# Tuning a minibinder, variant by variant

The target is a DUF3768 domain-containing protein from Rhodobacterales.

Target sequence: MTTTLDLDPVKEAELIAGQNDAFRRSILGTTPVANAPQGQFVMTRGVAALGPDAQLALTRRVASFDAFNADSDPHGWHEMGVIDFDGTTVWFKVDLYDVDFMHGSPEPSDPEQTRRVLTLLLPSEY

Starting binder: MSARRLRDIVRMGTGIIRLSDGRRALVMFLVFDEDDEPEISVSVFGFDADGEIVGYADVDADDPELELDDDDLEAVEELIREALR

Folding the sequences together gives this model.
């Protein structure tokens, strides 16, 4: 327990996971939240080539995803997930950067200092 | 070290517009990073009152399931312009 803050590692991980969940759920543009973490959504050309129906379906699967496990998400940050889409495996990952998208975030749990990039990709592209 | 090389990343954006017929639609666009002029692919998905997708239009498609009038297309363009500002 810190002398001035209530941010132990377990609580910090829960905070980051909640921020990643909020960011991920905003991928459909349906619920702008004033305090939502800032960032970008991207996909590889391999995922884009699956076509607009697949793109929408994957985006909806990302928004509703809750199947995190220790193999794909060992830190419990909800930063990587595995989607099975019609027999094709697609991954998403969330990378946490500084405000300039140049380096890793200096303080991942602080939304003011953190910018997120969610990437949809095929496993062969990792 | 995790030197991850992702080839040909495409930025995507989404947003909600209201169609001239009163329905809500999800606009999804992809920005392909071309040299002096980005190429943008646009898809529009219509929702019914229950939030289910009821139709789809690729803006360049010849025979879309979802009919978009000129006001709808202007709303799509404005959404994308704002998102890319």
């Amino acid at each position: 327990m810190t002398t001035t803050l209530d941010l132990d590692p377990v609580k910090e991980a829960e905070l980051i996971a909640g921020q990643n969940d909020a960011f991920r759920r905003s991928i459909l543009g349906t619920t702008p939240v004033a305090n939502a973490p800032q960032g970008q959504f991207v996909m590889t050309r391999g995922v884009a080539a699956l076509g607009p129906d697949a793109q929408l379906a994957l985006t909806r699967r990302v928004a509703s995803f809750d199947a995190f496990n220790a193999d794909s998400d060992p830190h419990g940050w909800h930063e990587m997930g595995v989607i099975d889409f019609d027999g094709t495996t697609v991954w998403f990952k969330v990378d946490l950067y500084d405000v300039d998208f140049m380096h890793g975030s200096p303080e991942p749990s602080d939304p003011e200092q953190t910018r997120r990039v969610l990437t949809l990709l095929l496993p062969s592209e990792y | 070290m995790s030197a991850r090389r992702l080839r040909d990343i495409v930025r995507m954006g989404t947003g909600i517009i209201r169609l001239s017929d009163g329905r809500r639609a999800l606009v999804m666009f992809l920005v392909f990073d071309e040299d002096d002029e980005p190429e943008i692919s646009v898809s529009v998905f219509g929702f019914d009152a229950d939030g289910e997708i009821v139709g789809y239009a690729d803006v360049d498609a010849d025979d879309p399931e979802l009919e978009l009038d000129d006001d709808d297309l202007e709303a799509v363009e404005e959404l994308i312009r704002e998102a890319l500002r």

All structures and effects on binding here are computer predictions, not measurements.

## 1. R4G, D8N, M12I, Y56L

Binder M12 lies against target I27, F41 and M43, D8 hydrogen-bonds to the backbone of target R45, Y56 meets target P52, and R4 has no lasting partner. What do these mutations do together?

Result: Predicted binding is about the same, so the starting design stays. N8 and I12 preserve the backbone hydrogen bonds to target R45 and F41, which may explain the tolerance.

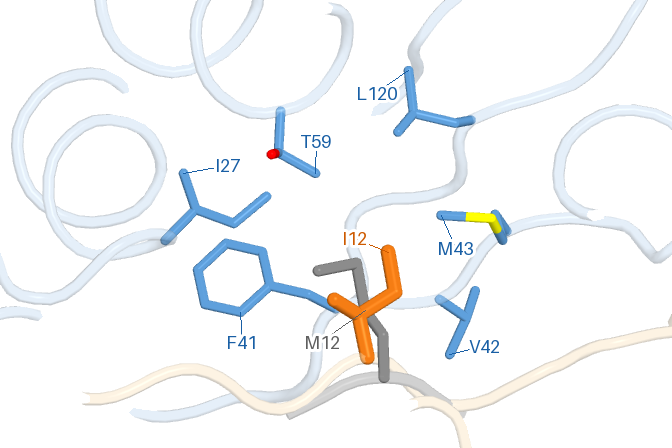
M12I near target I27, F41, V42 and M43, with the old side chain gray, the new one orange and target residues blue. In every panel, a dashed line is a polar contact in that particular model; the description keeps to bonds found in a majority of the models.

## 2. V10P, M28L

In a binder loop, V10 shares a backbone hydrogen bond with target M43 and touches R45. On strand 2, M28 meets target Q55, L56 and T59. How do proline and leucine compare?

Result: Predicted binding is stronger, and both mutations carry forward. P10 keeps the bond and adds contact with target T44, while binder L28 retains only target Q55. Proline may hold the loop in a favorable shape, though either mutation could be responsible.

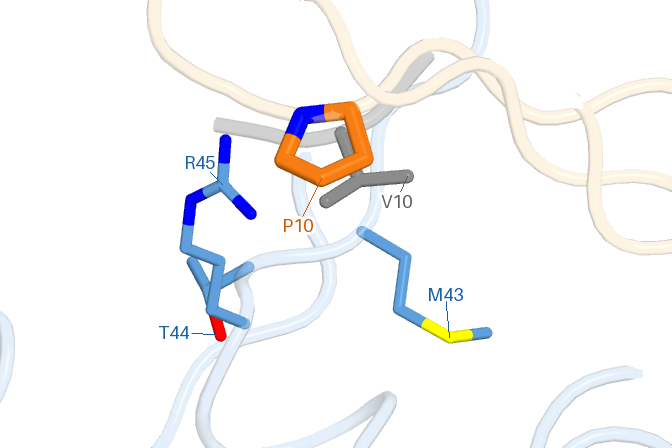
V10P beside target M43, T44 and R45.

## 3. Y56K, L66F

Binder Y56, on strand 4, rests on target P52, while loop residue L66 has no steady partner. What if they become lysine and phenylalanine?

Result: The variant scores about level with the best design so far and is set aside. K56 still contacts target P52, so lysine's carbon chain may stand in for the ring.

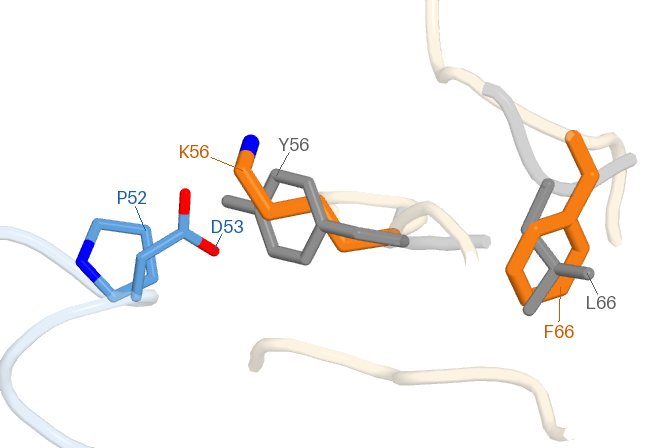
Y56K and L66F, with target P52 and D53.

## 4. L6V, R11V, T14N, F45L

Binder T14 hydrogen-bonds to the target backbone at I27, L28 and G29. L6 meets target F101 and V117, F45 covers target P52 and L56, and R11 grazes target F41 and V42. What follows from replacing all four?

Result: This variant comes out far behind in the prediction, with no reliable placement on the target. Smaller hydrophobic side chains and altered hydrogen-bond geometry are both plausible causes.

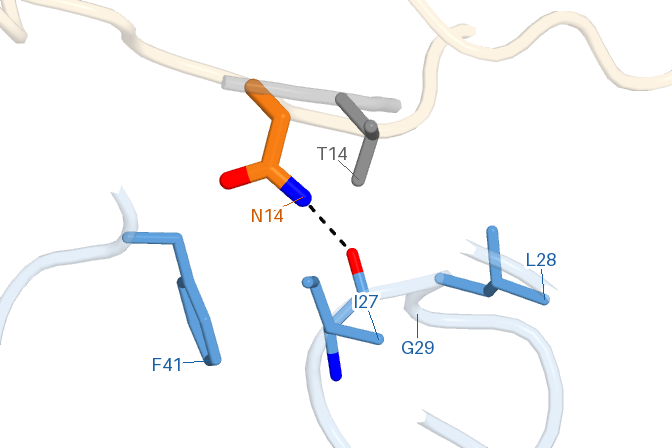
T14N near target I27, L28 and G29.

## 5. I9H, P10V, P38V, I53V

In the binder's loops, I9 spans target V42 to T44, P10 spans target M43 to R45, and I53 meets target L56 and R60. P38 makes no regular contact. How does this set fare?

Result: Predicted binding hardly moves, and nothing is kept. H9 retains only target V42, V10 loses target T44, and V53 just brushes its partners. The thinner contacts do not explain the tie.

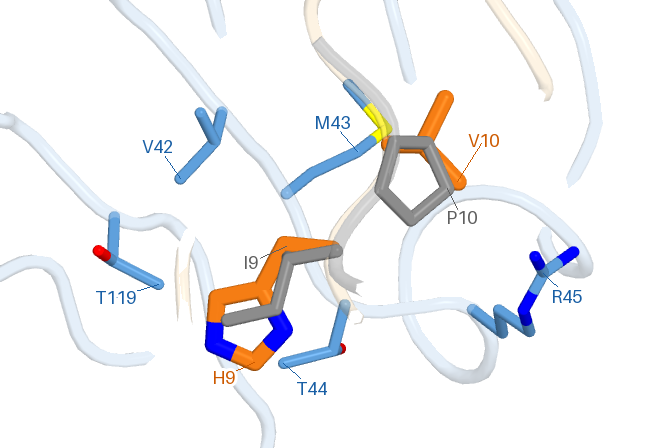
P10V and I9H along target V42 to R45.

## 6. G15F, R24L

Binder G15, on strand 1, skims target L28, and R24 on strand 2 has no lasting contact. What does making both hydrophobic do?

Result: The score is essentially unchanged, and the best design so far stands. F15 only grazes target G29 and L24 finds no partner, so probably little of the added surface is buried against the target.

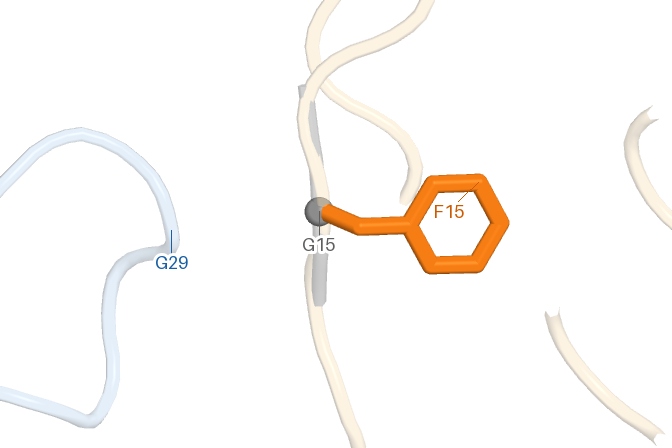
G15F beside target G29.

## 7. I9Y, T14W

Binder I9 lies along target V42 to T44, and T14 bonds to the target backbone from I27 to G29. What happens with large aromatics at both sites?

Result: Predicted binding is much weaker. Y9 reaches target T119 but leaves M43. W14 spreads over target S26 to G29 without threonine's hydrogen bonds, suggesting that bulk is a poor substitute for a well-placed hydroxyl, although Y9 may share the blame.

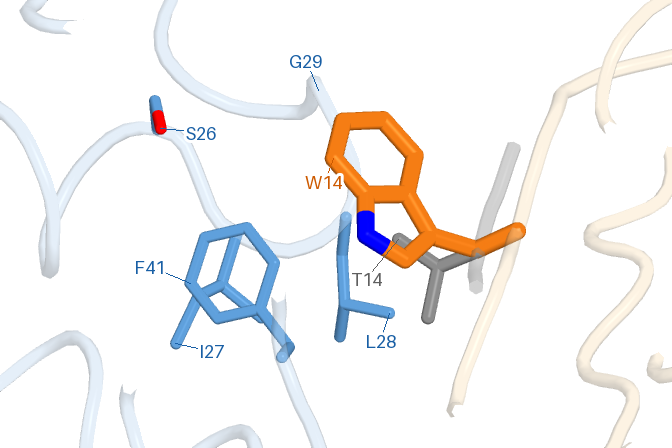
T14W with target S26 to G29.

## 8. I16V, L30M

On the binder's first two strands, I16 touches target T30 and L30 touches target M43. Do two conservative mutations shift the prediction?

Result: The pair is expected to hurt. The shorter V16 loses target T30, while M30 keeps target M43 and adds A48. The lost contact, or the cost of ordering a flexible methionine, may outweigh that addition.

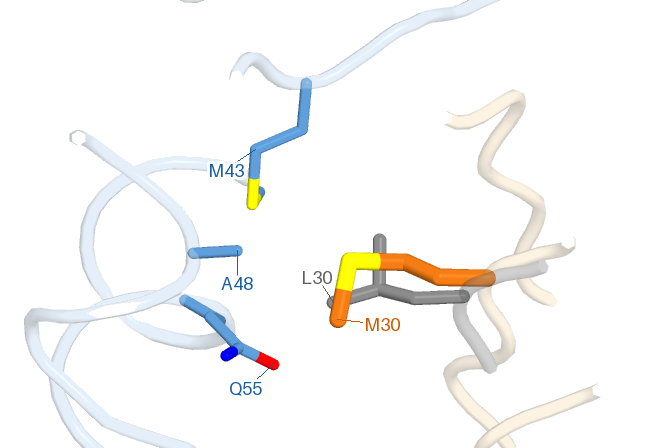
L30M near target M43, A48 and Q55.

## 9. I9V, F45V

Binder I9 contacts target V42 to T44, and F45, on strand 3, sits against P52 and L56 of a target helix. How does valine do at both positions?

Result: By the score, the variant is far inferior. V9 keeps its partners, but V45 loses target P52, and binder I53 and Y56 also lose contacts on that helix. Removing the phenyl ring therefore looks like the likelier cause.

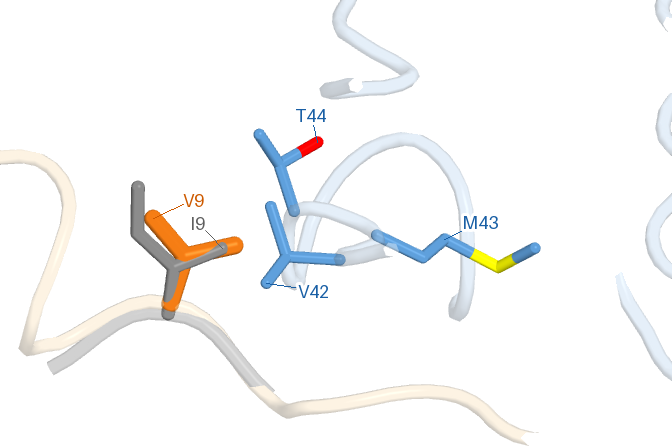
I9V against target V42, M43 and T44.

## 10. L6V, P10S, L26Y, L30Y

Binder L6 meets target F101 and V117, P10 spans target M43 to R45, and L26 and L30 touch target L28 and M43 respectively. What comes of two smaller residues and two tyrosines?

Result: Predicted binding is weaker. Both tyrosines gain partners, and Y26 bonds to the backbone of target L28. However, V6 disengages and S10 no longer rests on target T44 and R45, losses that may matter more.

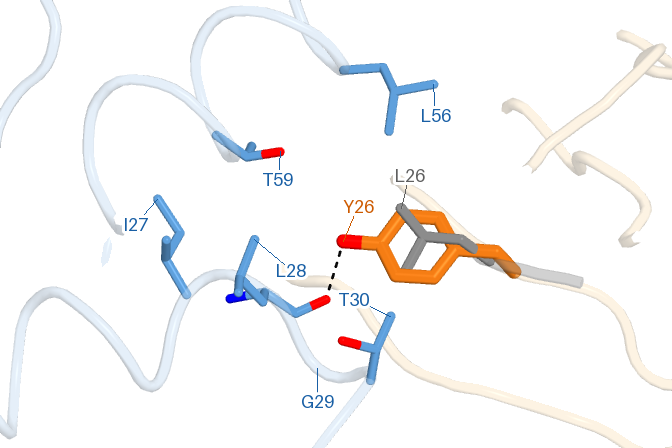
L26Y near target L28, T30 and L56.

## 11. R4Y, P10Y, F45Y, F47D

Binder P10 lies along target M43 to R45, F45 covers target P52 and L56, F47 skims target R60, and R4 is unengaged. Where do three tyrosines and an aspartate leave the design?

Result: It falls far behind in the prediction. The binder shifts on the target, and neither Y45 nor D47 holds a contact, though Y10 keeps its backbone bond. An added hydroxyl may suit the nonpolar site of residue 45 poorly, but that mutation is not isolated.

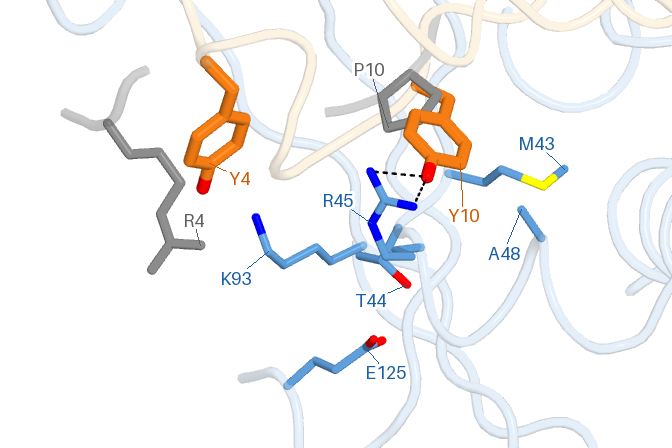
P10Y and R4Y, with target M43, R45, A48 and K93.

## 12. D8E, R11H, I16P, L26H

Binder I16 touches target T30 and L26 touches target L28. D8 is in faint contact with target R45, as is R11 with target F41 and V42. What is the combined effect?

Result: These mutations are expected to hurt greatly, despite new contacts from both histidines. P16 loses target T30, and binder T14 loses its bond to target G29. Proline lacks a backbone NH and may distort strand 1.

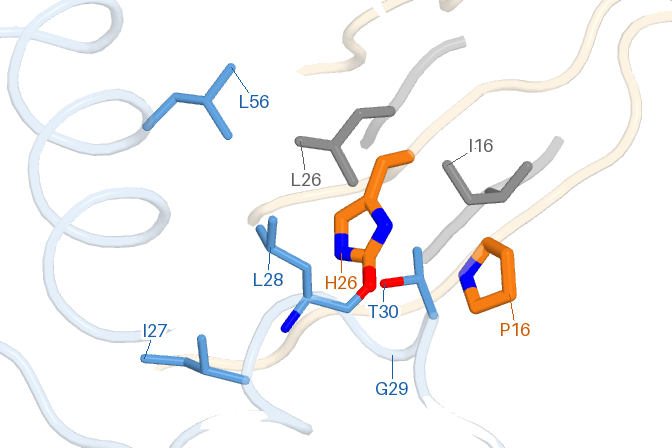
L26H and I16P near target L28, G29 and T30.

## 13. R5H, I16E, F47L, I53V

Binder I16 meets target T30, I53 meets target L56 and R60, F47 grazes that same arginine, and R5 has no steady partner. How do these replacements compare with the best design so far?

Result: The variant comes out ahead in the prediction, and all four mutations carry forward. E16 keeps target T30, L47 and V53 make only glancing contacts, and binder M12 gains target T59. Glutamate may suit a partly exposed site beside threonine, but the contacts do not clearly explain the gain.

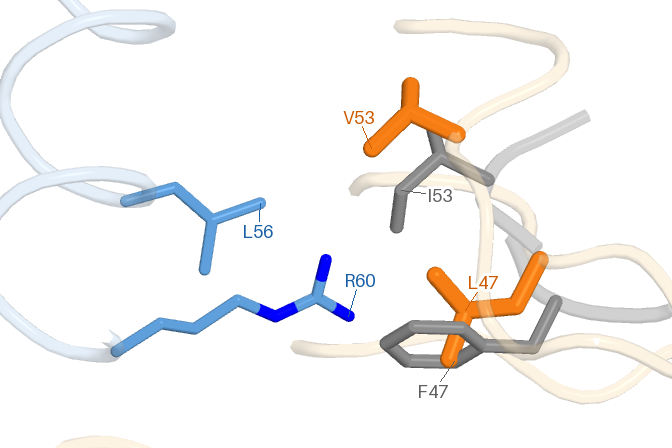
I53V and F47L, with target L56 and R60.

## 14. S2T, L6K, F45I, Y56Q

Binder S2 skims target M102, and L6 on helix 1 meets target F101 and V117. F45 and Y56 share target P52, with F45 also on target L56. What happens when all four change?

Result: Modelled binding is much weaker. K6 leaves its hydrophobic partners, I45 loses target P52, and Q56 only brushes it. Loosening two nonpolar patches at once is the probable reason.

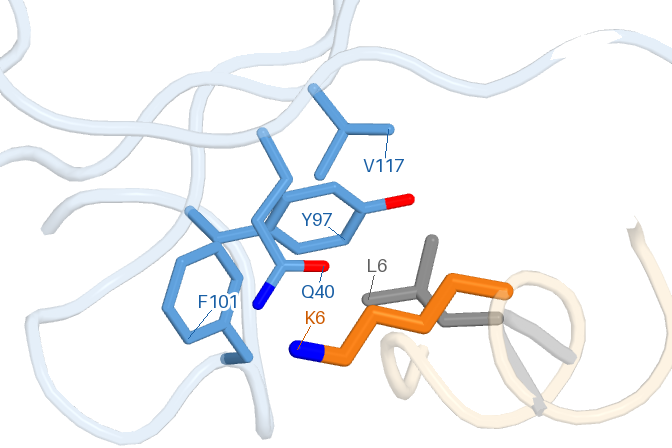
L6K near target Q40, F101 and V117.

## 15. L6K, E16K, L30K, F45V

Binder L6 contacts target F101 and V117, E16 target T30, L30 target M43, and F45 target P52 and L56. How do three lysines and a valine fare?

Result: The variant is far inferior by the score, and no dependable bound arrangement emerges. Charges at two hydrophobic sites, along with the missing ring, are plausible causes.

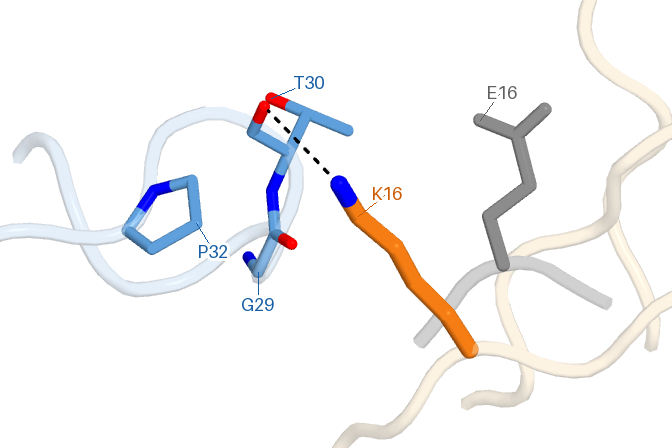
E16K beside target G29, T30 and P32.

## 16. T14L, L30D, F32W, D33E

Binder T14 bonds to the target backbone at I27 to G29, L30 rests on target M43, and F32 and D33 lightly touch target R45. What does this combination do?

Result: Predicted binding is far weaker, and the binder's position is uncertain. Leucine cannot supply threonine's side-chain hydrogen bonds, and aspartate would put a charge against methionine, so either could contribute.

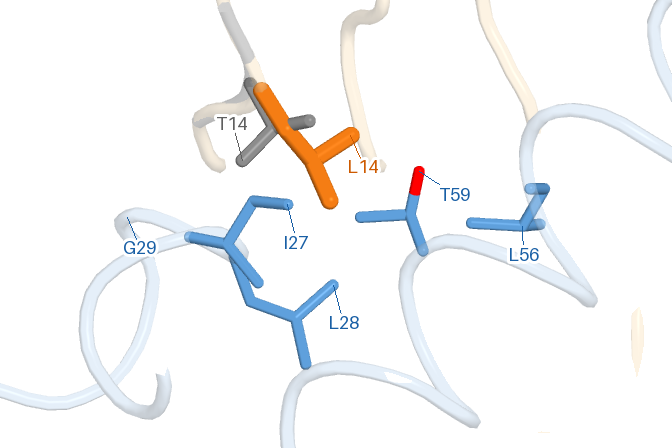
T14L near target I27, L28 and G29, with the variant laid onto the earlier design's pose.

## 17. Y56K, E74A

Binder Y56 rests on target P52, while E74 on helix 2 has no lasting target contact. What do lysine and alanine bring?

Result: The prediction is about even, and neither mutation is kept. K56 forms a salt bridge with target D53, which may simply offset the lost contact with P52.

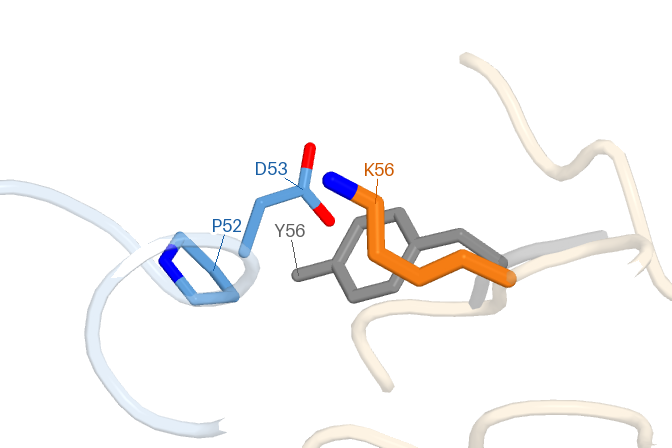
Y56K beside target P52 and D53.

## What this target wants

The best design overall is variant 13, which carries R5H, V10P, I16E, M28L, F47L and I53V. Its predicted binding is much stronger than that of the starting design, and its interface is modelled with confidence.

Final binder: MSARHLRDIPRMGTGEIRLSDGRRALVLFLVFDEDDEPEISVSVFGLDADGEVVGYADVDADDPELELDDDDLEAVEELIREALR

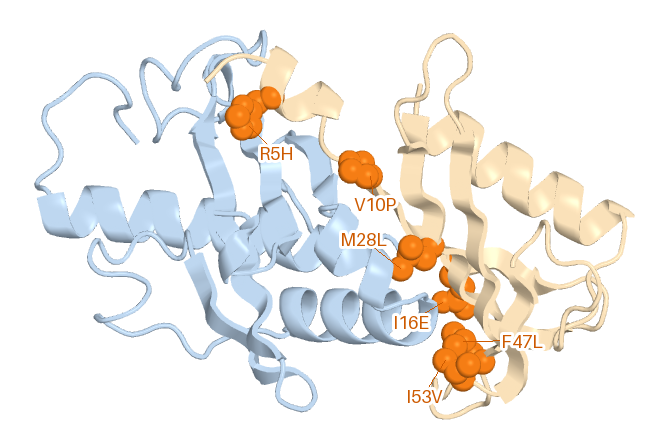
The final complex, with the target pale blue, the binder pale orange and side chains that differ from the start as orange spheres.

The predictions favor a binder that pairs its backbone with target F41 and M43, here through binder M12 and P10, and covers that strand with hydrophobic side chains at positions 9, 12 and 30. They also favor threonine at binder position 14 for bonding to the target backbone at I27 to G29, phenylalanine at 45 for target P52 and L56, and leucine at 6 for target F101 and V117.

Proline at binder position 10, leucine at 28 and glutamate at 16 all belong to improved variants, while position 56 accepts tyrosine, leucine or lysine.

The predictions argue against replacing binder T14 or F45, since every variant that does so falls far behind. Every variant that alters binder L6 or L30 also loses ground, and charges at those sites or proline within strand 1 look especially risky. Because the mutations always come in groups, each of these preferences is an inference from the pattern across variants.